# Editing a minibinder against a helical face of FliJ

The site on flagellar FliJ from Zetaproteobacteria posed a problem of mixed chemistry. Along its largely helical surface, hydrocarbon side chains lay among glutamines, histidines and a glutamate, so a binder had to cover nonpolar surface without stranding the polar groups beside it. All structures and binding outcomes described here were computed, and none was measured.

Target sequence: MVQLSEQERNAVEAELAELNRQSQQLRGQQQHANQHITQLHRQRDQIMKQGNTASLLQAFNASLIEQQHVISIINNNIYQLEQQKQTILSRLKEACKTHHAYETVHHQEEHRQQRQMEMSSQRQLDDLIASRASARAASES

Starting binder, 75 residues: STEEAIEGLADSIATILVKSILQTGDPEEAVEEVAKKYGLDLDDDDDDDDDDEDLMKKLAKMTKKNAAKKLKKAQ

Predicted complex (target, then binder):
């Protein structure tokens, strides 16, 4: 019972760890794309200062537009991963609740068993001393 | 410098071209689309350019060279 709940929690945690790895990879790609856009702006500014052709400036502008598109795709992928992470966190919360519920039931049953053993031992001692076995000995059958 | 800017742009365009080739599997269509988008002449016939000061031709040459390298590595 407890092991079944723990296995479910461990599986969810492994899935979350993989999503976190993918998110880190995408954020690295995002940083690289942002650095690339900054470099393209710098290079275009250099070309503009030197009085180069409109065709070359248009090529830089086309590359900047493409990189903005790449960043939009990366940002959307990060957003989708964050949504998946929230779903997995909900599953983890439910697995933790199930594990806690099993532990609570098990602890309550152990406490009940312990009290029954203590009461049974006290009754046996009482029976020996008083020589008056109660009707409870008949109910043990 | 102008040279460094052209090298950076050529690398960027070559990356886009290789990605398009690998995604579509149609190298001729990918080359045509990129050439139109960036205003480049990617035909092989212009290898005998005597005027090295034409920056758009230099960009086209470097883009082709970089794309060939990147495509080879991607295999």
């Amino acid at each position: 019972m407890v092991q079944l709940s723990e296995q479910e929690r461990n599986a969810v945690e492994a899935e979350l760890a993989e999503l976190n790895r993918q998110s880190q990879q995408l954020r690295g790609q995002q940083q690289h794309a942002n650095q690339h856009i900054t470099q393209l702006h710098r290079q275009r500014d250099q070309i503009m200062k030197q009085g180069n052709t409109a065709s070359l400036l248009q090529a830089f502008n086309a590359s900047l537009i493409e990189q903005q598109h790449v960043i939009s795709i990366i940002n959307n992928n990060i957003y989708q991963l964050e949504q998946q992470k929230q779903t997995i966190l909900s599953r983890l919360k439910e697995a933790c609740k199930t594990h806690h519920a099993y532990e609570t039931v098990h602890h309550q049953e152990e406490h009940r068993q312990q009290r029954q053993m203590e009461m049974s031992s006290q009754r046996q001692l009482d029976d020996l001393i008083a020589s008056r076995a109660s009707a409870r000995a008949a109910s043990e059958s | 410098s102008t040279e460094e800017a052209i090298e950076g742009l050529a690398d960027s365009i070559a990356t886009i071209l290789v990605k398009s080739i690998l995604q579509t599997g149609d190298p001729e269509e990918a080359v045509e689309e990129v050439a139109k988008k960036y205003g480049l002449d990617l035909d092989d016939d212009d290898d005998d350019d005597d005027d090295d000061e034409d920056l758009m031709k230099k960009l086209a040459k470097m883009t082709k060279k970089n794309a060939a390298k990147k495509l080879k590595k991607a295999q």

At the start, the binder's first helix ran from target Gln50 and Ile47, past Phe60, to His36 and Glu66. Its second helix met target Ala59, Ala62, Ser63 and Glu66, and its third rested on target Ser55 and Leu56. Each variant was built on and compared with the reference, meaning the best design up to that point. All edits were to the binder.

## Ser12 to Met and Lys37 to Phe

Ser12, in the first helix, was hydrogen-bonded to target His36, and Lys37, in the second, formed a salt bridge with target Glu66. Replacing them with Met and Phe was predicted to diminish binding greatly. No reliable pose emerged, so there were no new contacts to interpret. Losing both polar interactions may have been responsible, but the edits could not be judged separately. The starting design remained the reference.

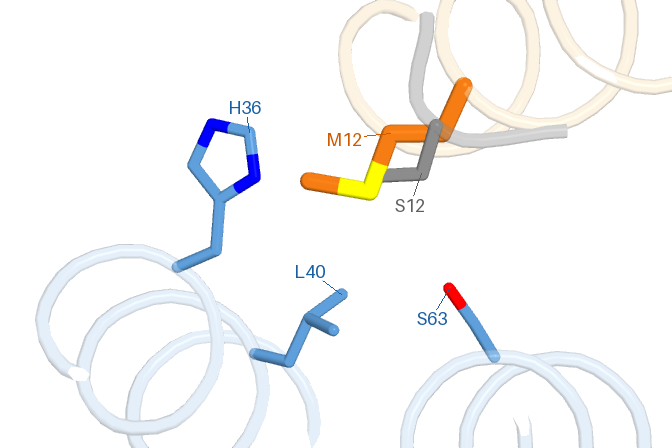
Ser12 to Met near target His36, Leu40 and Ser63, with the old side chain in gray, the new one in orange and target residues in blue. Only one of the repeated predictions is pictured each time, with dashes for its possible hydrogen bonds; the text goes by what most predictions agree on, which may be fewer bonds.

## Lys19 to Phe and Ser20 to Tyr

Neither Lys19 nor Ser20, neighbors in the first helix, had a lasting contact with the target. With Phe and Tyr in their places, the predicted effect was strongly positive, and both edits entered the reference.

Phe19 lay against target Val70, Ile73 and Ile74, while Tyr20 leaned on target His69 and Glu66 and hydrogen-bonded to the latter. The rings probably helped by extending the interface, one covering a hydrophobic patch and the other suiting its polar edge, though their shares were unresolved. Elsewhere, binder Ala5 reached target Phe60, and binder Asp11 and Ser12 settled against target His36 as the Ser12 hydrogen bond to it disappeared.

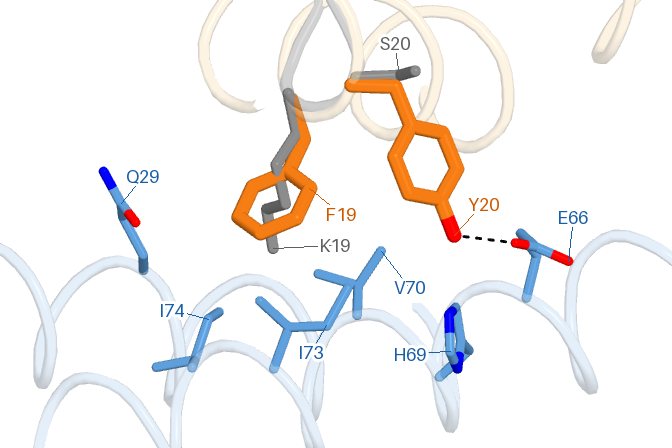
Lys19 to Phe and Ser20 to Tyr near target Val70, Ile73, Ile74, Glu66 and His69, with the old binder superimposed on the new pose.

## Phe19 to Leu

This variant put Leu in place of the ring that covered target Val70, Ile73 and Ile74. It was expected to reduce affinity sharply, and Phe19 stayed. Leu19 found no consistent partner, and binder Ala5, Asp11 and Ile16 also lost contacts. Hydrophobicity alone seemed insufficient here: the patch probably needed the reach and broad face of the ring.

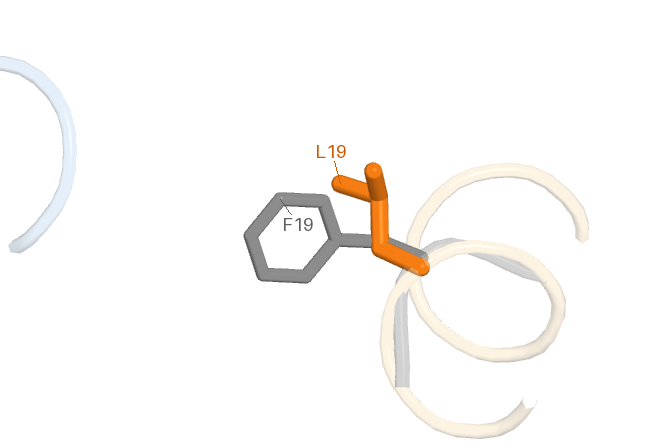
Phe19 to Leu, with the old binder superimposed on the new pose and no target residue near enough to draw.

## Ile13 to Leu

Ile13, in the first helix, only grazed target Ser63. Its isomer Leu was predicted to diminish binding and was not kept. Leu13 made the same marginal contact, but binder Tyr38 came away from target Ala59. Position 13 may have mattered indirectly, by setting how the binder's helices fitted together.

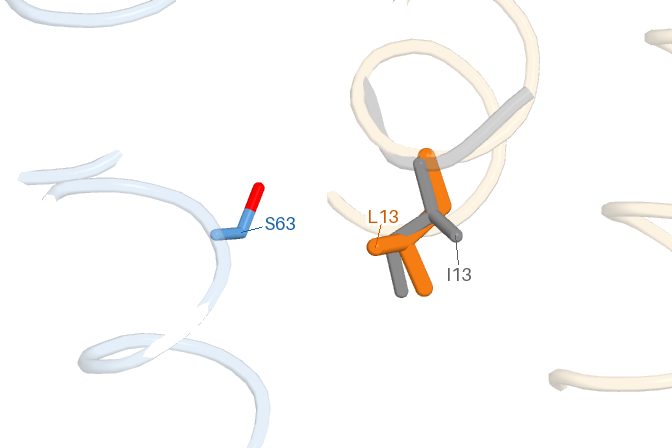
Ile13 to Leu beside target Ser63.

## Ile16 to Leu

One turn along, Ile16 rested against target Glu66 and Gln67. The same isomer swap had a large negative predicted effect, leaving the reference unchanged. Leu16 kept those partners and added target Val70, yet binder Ala5 left target Phe60, and binder Asp11 and Ser12 stopped packing against target His36. Moving the side chain's branch point may have altered the seating of the whole helix, at a cost greater than the local gain.

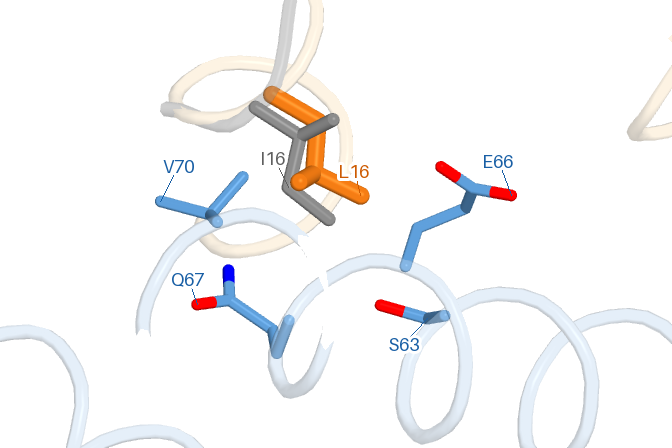
Ile16 to Leu among target Ser63, Glu66, Gln67 and Val70.

## Ile13 to Met and Glu53 to Lys

Ile13, at the fringe of target Ser63, became Met, while Glu53, a loop residue with no regular target partner, became Lys. The pair was expected to reduce affinity and was dropped. Neither position gained a contact, and binder Tyr38 lost both target Ala59 and its hydrogen bond to the backbone of target Ala62. The resemblance to the Leu13 variant suggested that Ile13 supported the second helix, although the charge reversal could also have contributed.

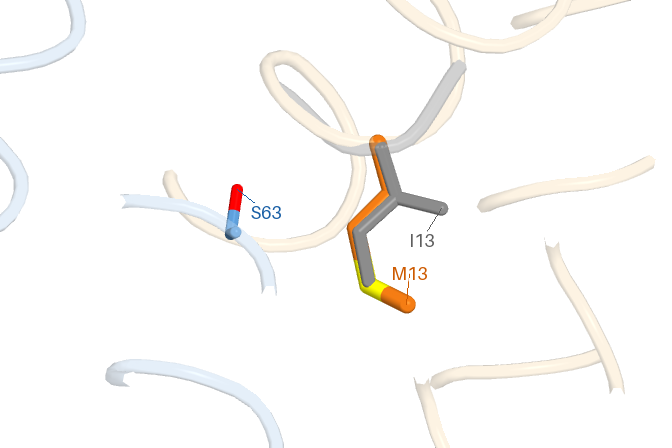
Ile13 to Met beside target Ser63.

## Lys37 to Ala

Ala replaced the lysine that paired with target Glu66. The predicted effect was negative, so Lys37 was retained. Ala37 hardly reached target Ala62 or Glu66, and contacts from binder Asp11 and Ser12 were lost. Binder Tyr20 gained target Val70 and binder Gln23 gained target Ile73 and Asn77, but these apparently could not make up for the losses, including the salt bridge.

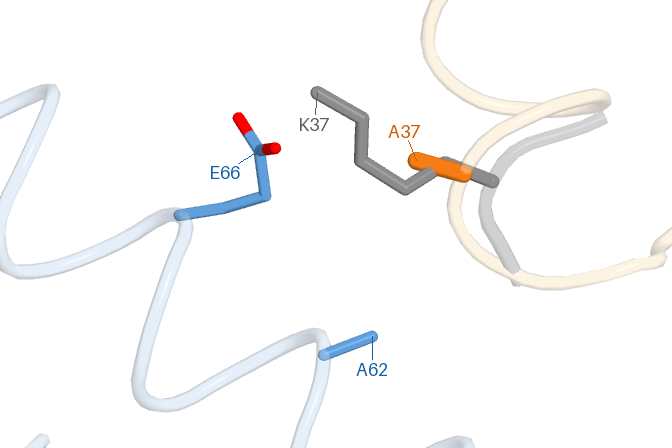
Lys37 to Ala near target Ala62 and Glu66.

## Ala5 to Leu and Glu53 to His

Ala5, early in the first helix, sat against target Gln43, Ile47 and Phe60, whereas Glu53 had no steady partner. Changing them to Leu and His was predicted to diminish binding, and neither was carried forward.

Leu5 touched only target Ile47, and His53 stayed out of the interface. Binder Thr2 lost target Ile47 and Gln50, even as binder Tyr20 and Gln23 gained contacts at the other end of the helix. The larger Leu may have levered the helix's beginning off the target, though it was not tested alone.

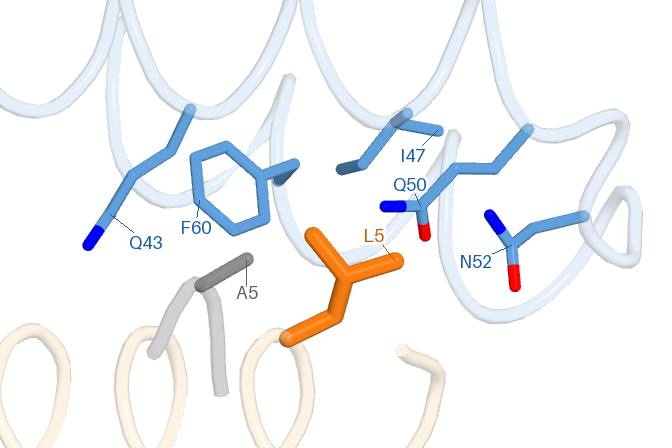
Ala5 to Leu among target Gln43, Ile47, Gln50, Asn52 and Phe60.

## Leu59 to Phe

Binder Leu59, in the third helix, just brushed target Ala59. Phe at this position was expected to reduce affinity substantially and was discarded. The ring made no better contact, while distant binder Asp11 and Ser12 lost their packing against target His36. The local contacts did not explain so large a change; a rigid ring may have disturbed the binder's own core.

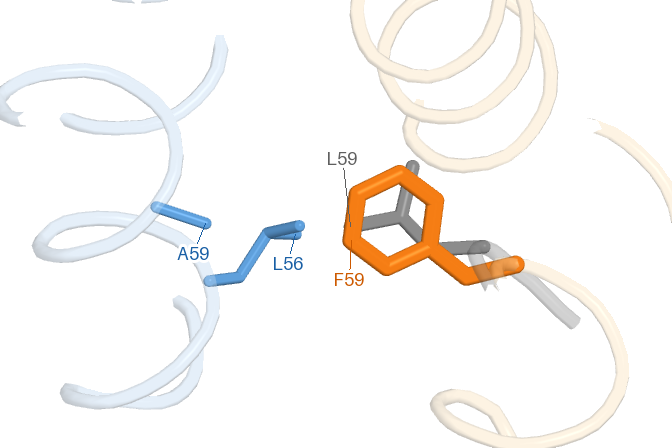
Binder Leu59 to Phe near target Leu56 and Ala59.

## Phe19 to Tyr and Leu55 to Gln

Phe19 spanned target Val70, Ile73 and Ile74, and Leu55, in the third helix, lightly touched target Asn52 and Leu56. For the variant carrying Tyr19 and Gln55, the predicted effect was strongly negative, and the reference stood.

Gln55 formed a hydrogen bond to target Asn52, but Tyr19 held only target Ile73, and binder Ser12 and Ile16 both lost target Gln67. A hydroxyl is costly to bury without a partner, which may have displaced the ring from the patch. The loss of a hydrophobic residue at position 55 could have mattered too.

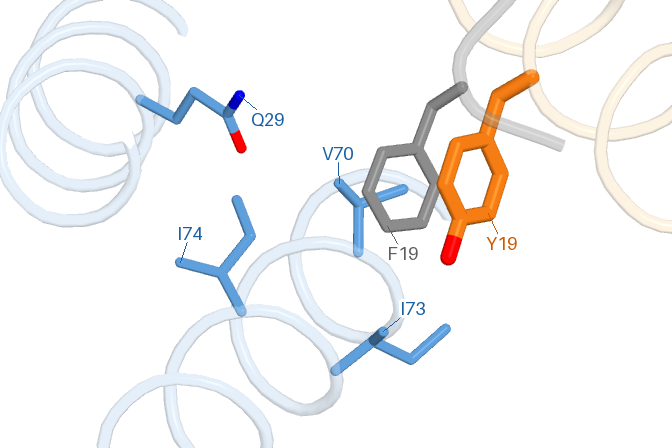
Phe19 to Tyr near target Gln29, Val70, Ile73 and Ile74.

## Lys37 to Phe

The salt-bridge partner of target Glu66 was again changed to Phe, this time alone. The edit was predicted to diminish binding and was not adopted. Phe37 lay against target Ala62 and Glu66, while neighboring binder Tyr38 lost target Ala59 and its backbone hydrogen bond to target Ala62. Since both a small and a large nonpolar residue had fallen short, the positive charge was probably what this position needed.

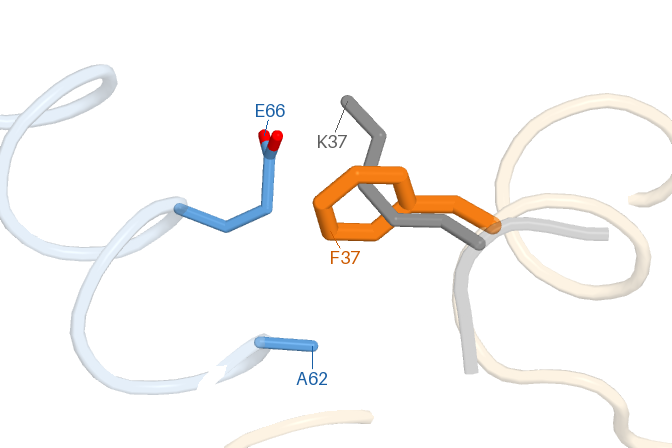
Lys37 to Phe near target Ala62 and Glu66.

## Leu59 to Val

Binder Leu59, with its faint contact to target Ala59, was shortened to Val. The predicted effect was essentially neutral, and the reference kept Leu. Val59 skimmed target Leu56, while binder Met56 picked up target Ala59. This peripheral position appeared to tolerate a smaller aliphatic side chain.

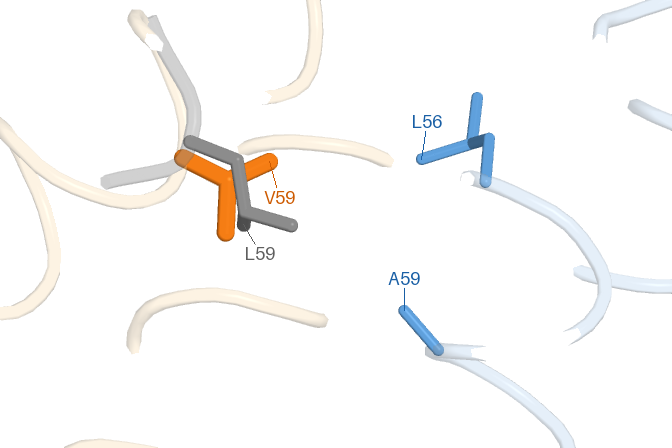
Binder Leu59 to Val near target Leu56 and Ala59.

## Phe19 to Val and Tyr38 to Trp

Val replaced Phe19 over target Val70, Ile73 and Ile74. Trp replaced Tyr38, which contacted target Ala59, Ala62 and Ser63 from the second helix and hydrogen-bonded to the Ala62 backbone. Together they were expected to reduce affinity severely, and both were set aside.

Val19 reached only target Val70. Trp38 added target Glu66 and hydrogen-bonded to target Ser63 and the Ala59 backbone, while binder Ser12 lost its own bond to target Ser63. Given the Leu19 result, uncovering the hydrophobic patch was a likely cause, but the effect of Trp38 itself remained unknown.

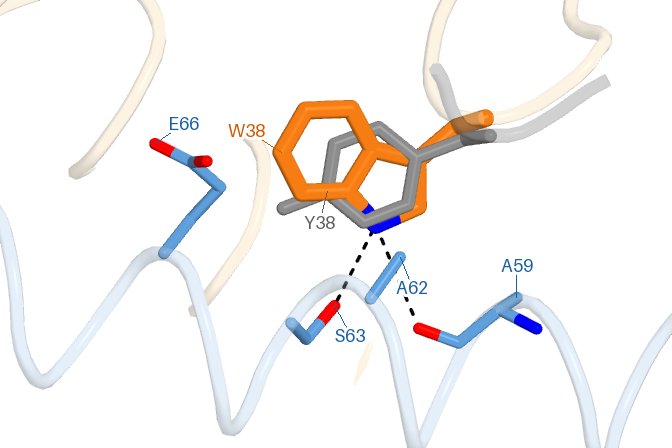
Tyr38 to Trp among target Ala59, Ala62, Ser63 and Glu66.

## Tyr38 to His

Here the only edit was to Tyr38, the ring lying across target Ala59, Ala62 and Ser63. His was predicted to boost binding, and this variant became the reference.

His38 packed against target Ala62, Ser63 and Glu66, and its hydrogen bond went to the backbone of Ser63 rather than Ala62. Binder Ile16 and Tyr20 gained target Val70, and binder Gln23 bonded to target Asn77, although Tyr20 no longer packed against target Glu66. The compact polar ring may have suited this partly polar surface while letting the first helix settle closer.

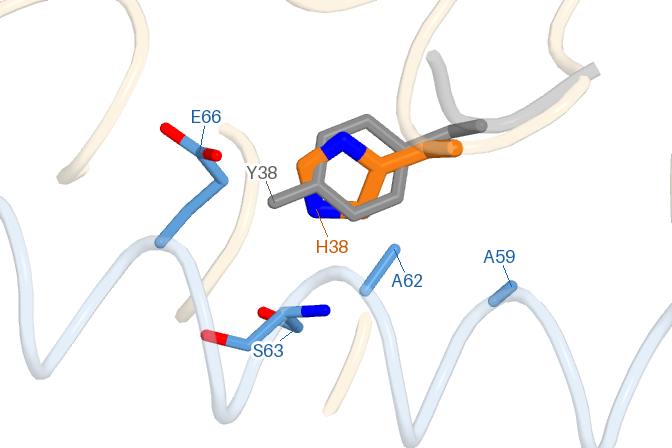
Tyr38 to His among target Ala59, Ala62, Ser63 and Glu66.

## Ala5 to Glu and Tyr20 to His

In the new reference, Ala5 touched target Gln43 and Ile47, and Tyr20 contacted target Val70 and hydrogen-bonded to target Glu66. Substituting Glu and His had a large negative predicted effect, and neither edit was kept.

The binder shifted on the target: Glu5 ended up loosely beside target Thr98, His20 had no stable partner, and binder Thr2 left target Ile47. Either a charge in the snug space at position 5 or a shorter ring at position 20 could have unseated the helix.

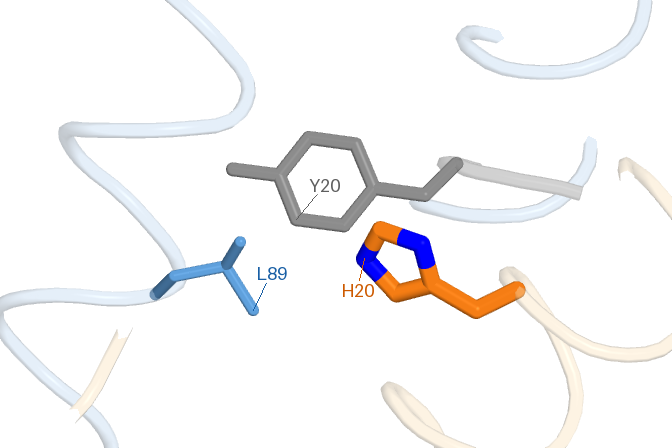
Tyr20 to His near target Leu89, with the old binder superimposed on the new pose.

## Leu59 to Met

Binder Leu59, now in slight contact with target Leu56 and Ala59, became Met. Expected affinity was about unchanged, so Leu stayed. Met59 kept the same light contacts, and binder Tyr20 lost target Val70. Alongside the Val and Phe results, this suggested room for varied aliphatic side chains but not for a bulky ring.

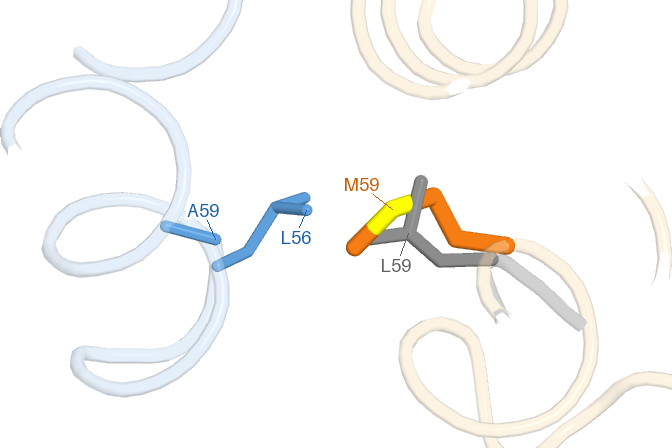
Binder Leu59 to Met near target Leu56 and Ala59.

## The resulting design

The best design carried Lys19 to Phe, Ser20 to Tyr and Tyr38 to His. It was predicted to bind far better than the starting design, with a confidently modelled interface.

Final sequence: STEEAIEGLADSIATILVFYILQTGDPEEAVEEVAKKHGLDLDDDDDDDDDDEDLMKKLAKMTKKNAAKKLKKAQ

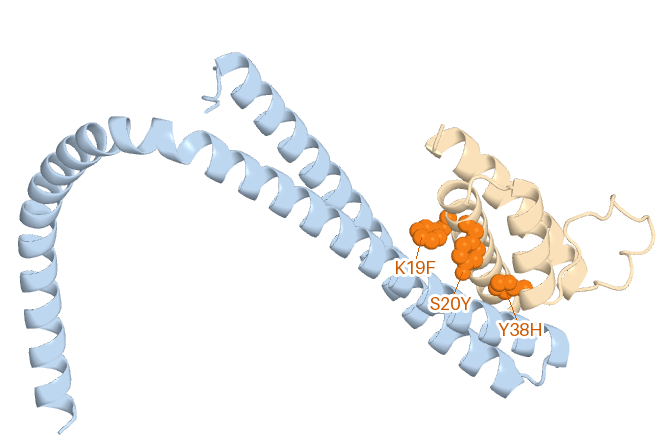
The whole final complex, with the target in pale blue, the binder in pale orange and side chains that differ from the start as orange spheres.

## What this target wants from a binder

The predictions favored a first helix seated along its whole length. Binder Phe19 on target Val70, Ile73 and Ile74 was the clearest anchor, and every variant with a smaller or more polar residue there fared much worse. Ile was preferred to Leu at binder positions 13 and 16. A small Ala5 against target Gln43 and Ile47, and Tyr20 reaching target Glu66, also appeared favorable, though neither was tested alone.

On the polar surface, the predictions favored a positive charge at binder position 37 for target Glu66, and a compact hydrogen-bonding His38 against target Ala62 and Ser63. Binder Ser12 bonded to target Ser63 and Gln67, while binder Thr2 and Gln23 bonded to target Gln50 and Asn77 at either end. Binder Leu9 on target Ala59 and Phe60, and binder Met56 on target Ser55 and Leu56, supplied further nonpolar contact but were never varied.

The predictions argued against nonpolar replacements at binder position 37, a bulky ring at binder position 59, and probably bulk or charge at binder position 5. A new local contact was a poor guide whenever it came with losses elsewhere along the first helix.